User: A phenylalanine on a helix, with leucines nearby, marks a site on this bacterial polyketide cyclase. How does the starting nanobody meet it?

Target: MMQFEEQIVIAAPPEKVFALYENVTAWSSWDPDVKTSSIEGSFSSGASGSLQPSSGPKAKIKFTEVMPNRSFTVETKLPLCVMRFEHELTLLPSGTNAKHRVTFQGLLSSFFGRVIGSQIRKGLPNTLQGLKRAAEHQS

Starting nanobody: QLQLVESGGGLVQAGGSMRLSCAASGSISGYVMGWHRQAPGKQRELVAAIYGTDTYYDDSVKGRFTISRDNTKNTVYLQMNSLKVEDTAVYYCARFDFGRRRFSYWGQGTQVTVSS

A model of the two together, with the target as the first chain:
């Protein structure tokens, strides 16, 4: 199993940050690594959706865990590997700590972690900066 | 060009066991080898894979099927126990192509039929 993790402090309450996660079709407005994104139905555990990264093909995603205002996880399948994107919000006196973690699990986790992971690792700080900017500039 | 030849298929009663073999014309050492199956009217699905000492199994066969290999004989095996009628399919041996990020080298398949 390989993983990459980054975090950022956001001067906004967790509810405002989480609202940006819940608006799946607008993820491209703050996340530079997303070209398009969609969800079928409610933002809840078990929901299906799609995501097209800014460089790469459209992929099916599944929302495997949703804890309102706290965390959510999406999964996508690669050959012999599951890639997970985990999002965790922690309340702070000054706002919110947002932690994003990407994991590769399965027979080919080391292979995909190596060939895809460097781009994803470079992208995590940029995604978090986009989230911070969007959350802090909402009225 | 790599050739993969499956053998060991046939008719077996539900609850029975069967062992499939896949003979490769070249080295399988350092590669991901897999068994796929295709039931009539269905898409081909990955059943099991092996990479070094690590293995993968589809949930439908976990605990019943075991993949193994003998690198000195360039042969991959699939031990199938507690067979069910829904295991009836053509079984294909395949080698993963890291460059194409998919299984690309396929055998001709061997029929497995599980009778009730």
């Amino acid at each position: 199993m390989m993983q990459f993790e980054e975090q950022i402090v956001i001067a906004a309450p967790p509810e405002k940050v989480f609202a940006l996660y819940e608006n799946v079709t607008a993820w491209s407005s703050w996340d530079p690594d997303v070209k398009t994104s969609s969800i079928e139905g409610s933002f809840s555990s078990g929901a299906s959706g799609s995501l097209q990264p800014s460089s790469g093909p459209k992929a099916k995603i599944k929302f495997t865990e949703v804890m309102p205002n706290r965390s959510f996880t999406v999964e996508t399948k690669l050959p012999l590997c599951v890639m997970r994107f985990e999002h965790e919000l922690t309340l702070l006196p000054s706002g919110t700590n947002a932690k994003h973690r990407v994991t590769f699990q399965g027979l080919l986790s080391s292979f995909f972690g190596r060939v895809i992971g460097s781009q994803i690792r470079k992208g995590l700080p940029n995604t978090l900066q986009g989230l911070k900017r969007a959350a802090e500039h909402q009225s | 060009q790599l050739q993969l030849v499956e053998s060991g298929g046939g008719l077996v009663q539900a609850g029975g066991s069967m062992r499939l073999s896949c003979a490769a014309s070249g080295s399988i050492s350092g590669y991901v080898m897999g068994w796929h199956r295709q039931a009539p009217g269905k898409q081909r699905e990955l059943v099991a894979a092996i990479y070094g000492t690590d293995t993968y199994y589809d949930d439908s066969v976990k605990g019943r099927f075991t993949i193994s290999r003998d690198n000195t004989k360039n042969t991959v095996y699939l031990q199938m126990n507690s067979l069910k009628v829904e295991d009836t399919a053509v079984y294909y041996c395949a080698r993963f192509d890291f460059g194409r990020r998919r299984f690309s080298y396929w055998g001709q398949g061997t029929q497995v039929t599980v009778s009730s």

Model: That residue, target F111, touches the binder's F98 in CDR3. Other binder residues cover target P79, L80, L107, L108 and F112. Numbering is sequential along each chain, not an antibody scheme. All structures and binding effects here are computed, not measured.

User: Any binding benefit from F96I/R101L/R102E/F103W in CDR3? Beforehand, F96 touches target P79 and L108, R101 meets F112, F103 meets L80, and R102 has no steady partner.

Model: Yes, a predicted benefit, making this candidate the running best. The pose shifts: I96 meets target P79, F111 and F112, L101 meets P57, F112 and I116, and W103 rests on P79, which E102 grazes. Binder V32 and Y51 gain target F111, and Y51 trades L107 for a hydrogen bond to R114. Better hydrophobic packing may explain it, though no mutation can be credited alone.

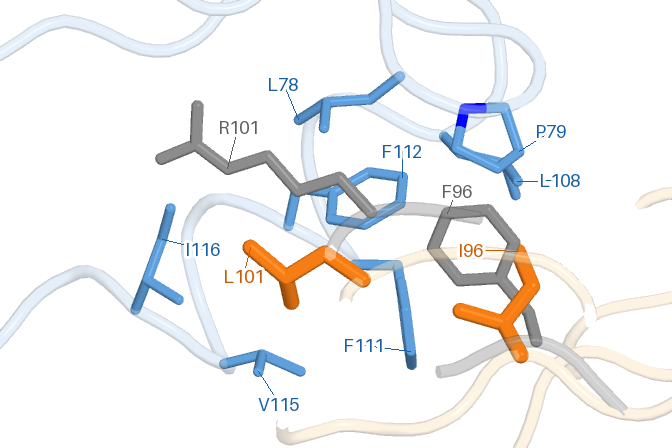
R101L and F96I near target P79, F111 and F112, with old side chains gray, new ones orange and target residues blue. Only one of the repeated predictions is pictured each time, with dashes for its possible hydrogen bonds; a bond that most other predictions lack is treated as absent in the text.

User: Could V32I/I96M/L101W/E102M give the binder a tighter hold? V32 in CDR1 touches target L108 and F111, and the others sit as just described.

Model: No, a far looser predicted hold, with no reliable pose. Larger side chains may crowd the interface, but the culprit is unclear.

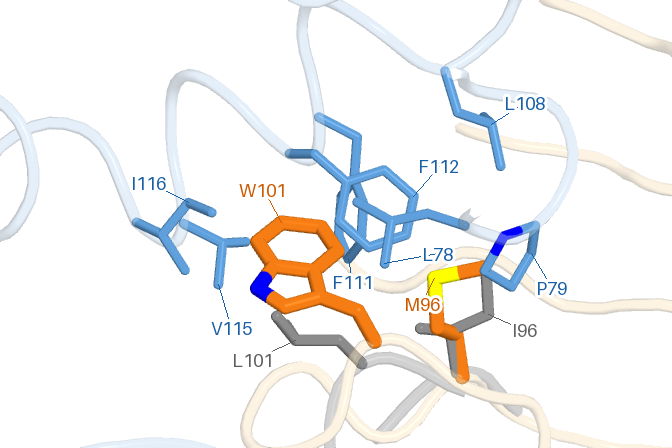
L101W and I96M near target P79, F112 and I116.

User: True or false: compared with the running best, V32A/Y51W/Y56M/I96L changes binding very little. Y56 in CDR2 lies against target L80, while the other three share F111.

Model: False; predicted binding deteriorates sharply, and no convincing complex emerges. Reshaping so much around target F111 may spoil the fit.

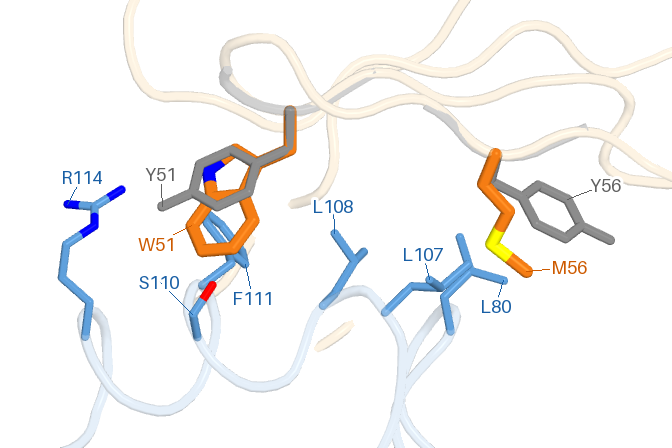
Y51W and Y56M near target L80, F111 and R114.

User: Any benefit from Y51H alone? This CDR2 tyrosine touches target L108 and F111 and hydrogen-bonds to R114.

Model: None. It's a predicted liability. H51 keeps target F111 but loses L108 and the hydrogen bond, and binder I96 also slips off F111. The smaller ring probably lacks tyrosine's reach.

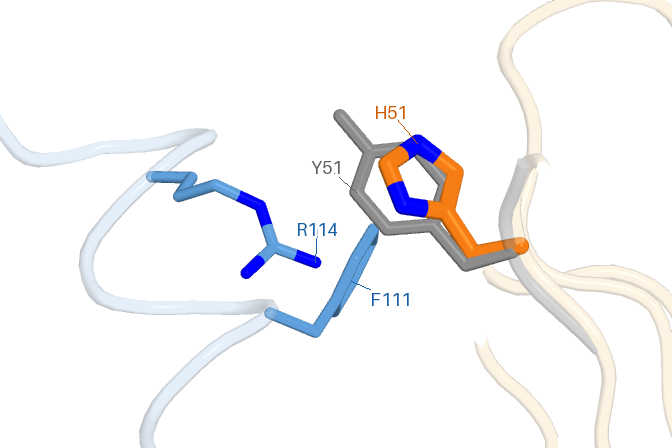
Y51H beside target F111 and R114.

User: Could R100V tighten the hold? R100 in CDR3 only grazes target P57.

Model: No, the modelled hold is far looser, without a dependable pose. So faint a contact doesn't explain that; perhaps branched, nonpolar valine disturbs the loop's shape.

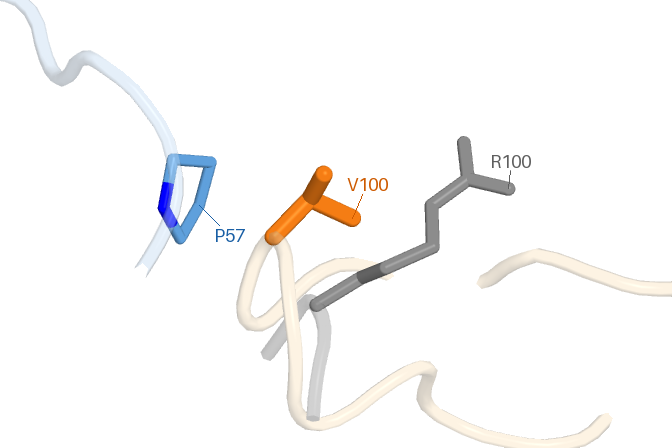
R100V beside target P57.

User: True or false: Y56H, replacing the tyrosine on target L80, hardly changes binding.

Model: False; computed binding deteriorates. H56 keeps target L80 and adds L107, so lost partners aren't the explanation. Histidine's greater polarity may suit these leucines less well.

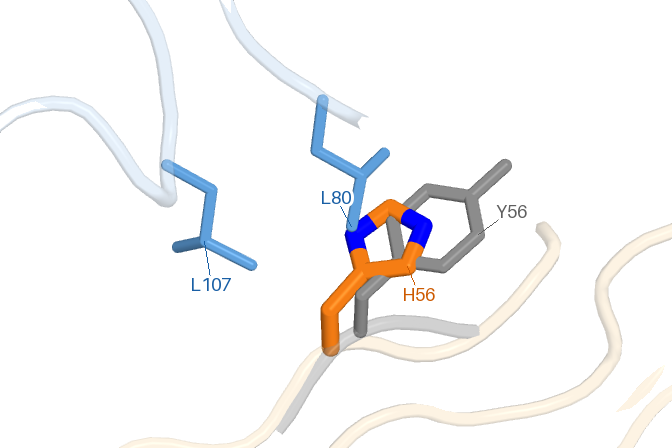
Y56H with target L80 and L107.

User: Any benefit from Y51I, at the tyrosine spanning target L108, F111 and R114?

Model: None. It's a large predicted liability, leaving the binder's placement uncertain. Isoleucine offers neither an aromatic ring nor a hydroxyl, and both may matter here.

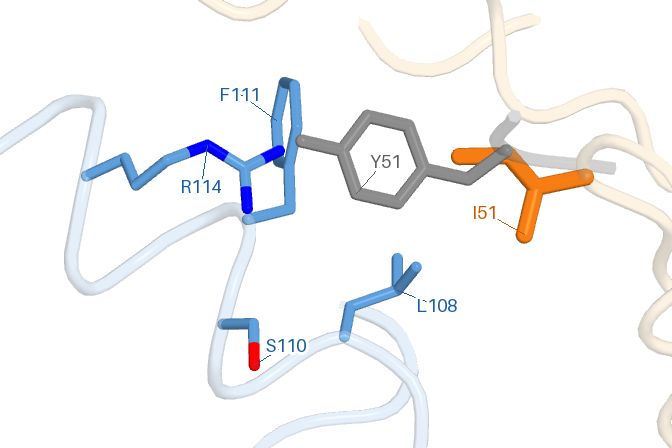
Y51I near target L108, F111 and R114.

User: Could I96F, restoring the starting residue, tighten the hold? I96 sits against target P79, F111 and F112.

Model: No, a much looser hold is predicted, with no trustworthy pose. Phenylalanine fits the starting arrangement, but the shifted one may leave it too little room.

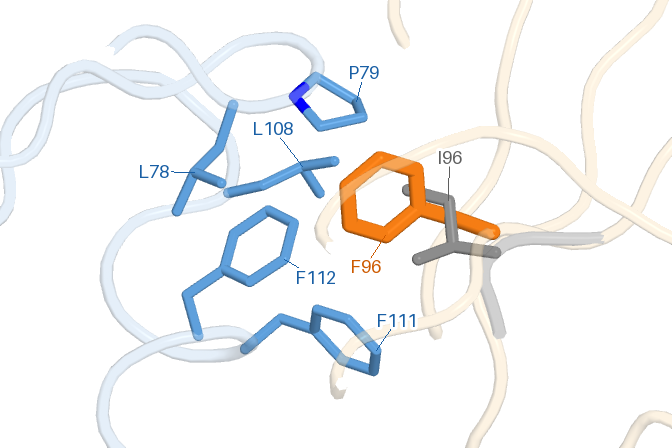
I96F near target P79, F111 and F112.

User: True or false: R100S, at the arginine brushing target P57, changes binding very little.

Model: False; predicted binding improves, and this becomes the running best. S100 still only brushes target P57, while binder E102 settles against P79. A small polar residue may let the loop seat better than arginine or valine does.

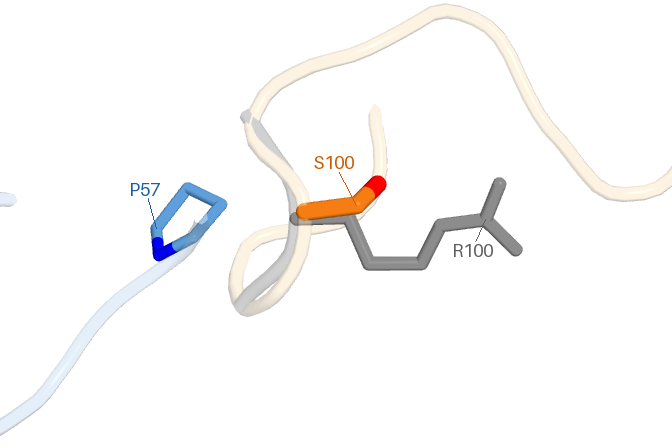
R100S beside target P57.

User: Any benefit from L101F? L101 now nestles among target P57, L78, F112 and I116.

Model: None. It's a severe liability in the predictions, which settle on no clear pose. A rigid ring probably overfills the space that leucine occupies.

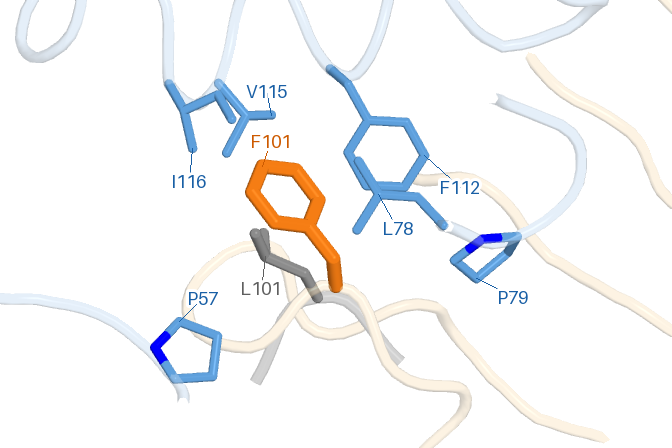
L101F among target P57, L78, F112 and I116.

User: Could Y51L give a tighter hold? The tyrosine still contacts target L108, F111 and R114.

Model: No, the expected hold is far looser, and no credible complex forms. As with isoleucine, hydrophobicity alone seems insufficient.

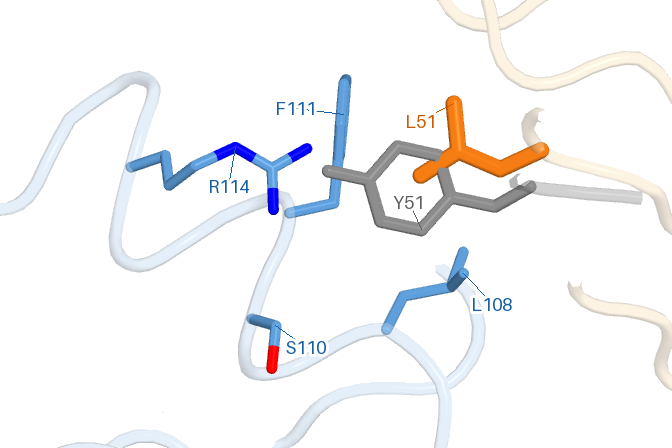
Y51L near target L108, F111 and R114.

User: True or false: T55I makes little difference. T55 in CDR2 has no consistent contact with the target.

Model: False; modelled binding improves, so T55I joins the running best. I55 just grazes target L107, which now lies against binder D54 instead of Y56. The gain may come from a small adjustment of CDR2.

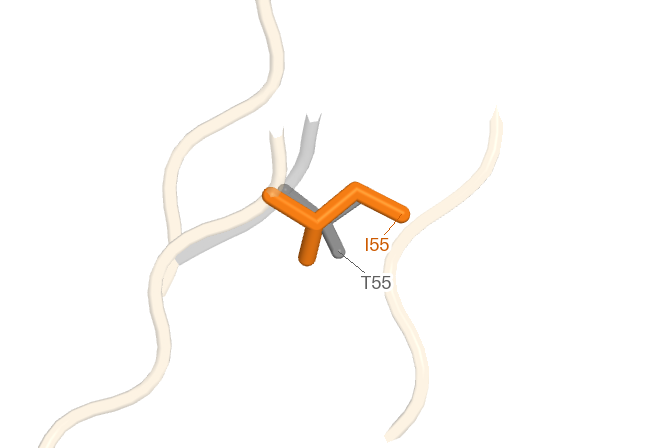
T55I, with no target residue close enough to be drawn.

User: Any benefit from A49V/D54L/Y56L/F98G? In CDR2, A49 skims target L80, Y56 rests on it and D54 meets L107; F98 covers target F111 and V115.

Model: None. Together they're a major predicted liability, with no reliable placement. Glycine removes a ring and loosens CDR3, a plausible cause, though the other mutations could contribute.

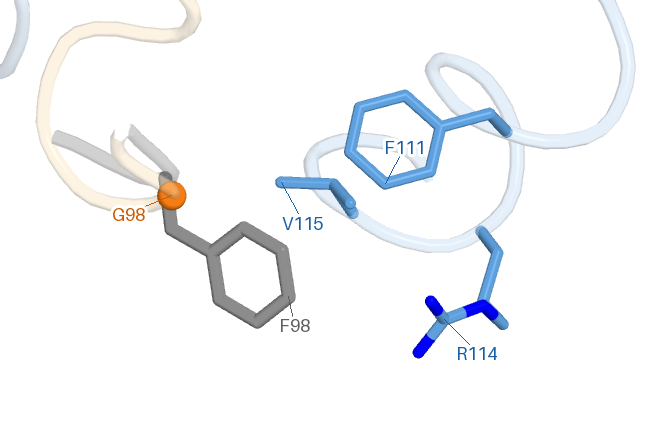
F98G near target F111, R114 and V115.

User: Could Y51K tighten the hold? Y51 lies against target L108 and F111, hydrogen-bonded to R114.

Model: No, the predicted hold is much looser, with no settled pose. Lysine lacks the ring, and its positive charge may repel target R114.

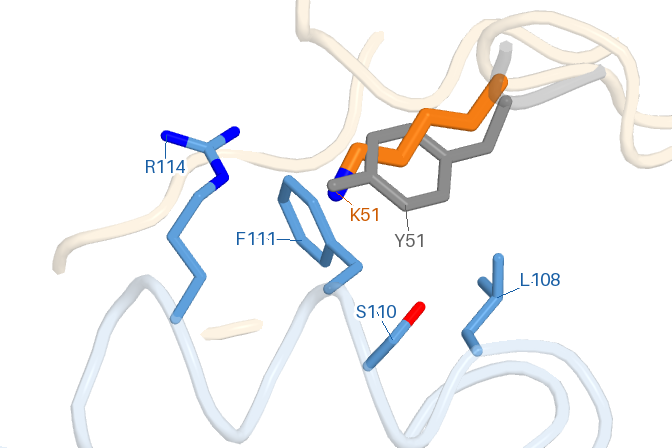
Y51K near target L108, F111 and R114.

User: True or false: G30S/V32L/I96P/S100G changes binding very little. In CDR1, G30's backbone hydrogen-bonds to target R114 and V32 touches L108 and F111. I96 meets target P79, F111 and F112, and S100 brushes P57.

Model: False; computed binding deteriorates greatly, and the pose is unresolved. Changes involving glycine and proline alter backbone freedom and may distort the loops, but no single cause is isolated.

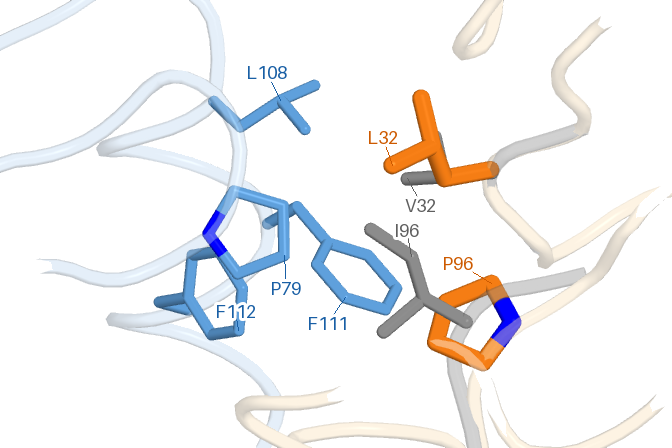
V32L and I96P near target P79, L108, F111 and F112.

User: Which candidate is best overall?

Model: The one carrying T55I/F96I/R100S/R101L/R102E/F103W. It is predicted to bind far better than the start, with moderate confidence in its interface.

Final nanobody: QLQLVESGGGLVQAGGSMRLSCAASGSISGYVMGWHRQAPGKQRELVAAIYGTDIYYDDSVKGRFTISRDNTKNTVYLQMNSLKVEDTAVYYCARIDFGSLEWSYWGQGTQVTVSS

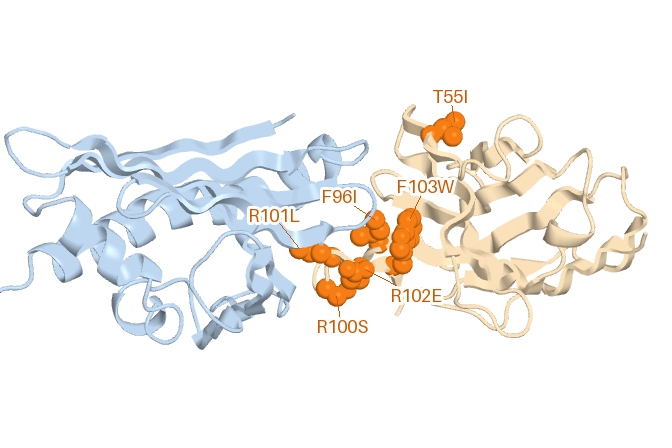
The whole final complex, target pale blue and binder pale orange, with side chains that differ from the start as orange spheres.

User: What does this target want from a binder?

Model: The predictions favor closely fitted hydrophobic cover around target F111 and F112, with hydrogen bonds to R114. On the binder, that means tyrosine at 51, offering both ring and hydroxyl, isoleucine at 96 and leucine at 101. Small, polar serine at 100 and isoleucine at 55 help at the edges. Binder G30, V32, L46, D54, Y56, F98, E102 and W103 complete the interface, though only Y56 is tested alone, faring better than histidine. The predictions disfavor phenylalanine at 96 or 101, valine at 100, and every replacement tried for Y51.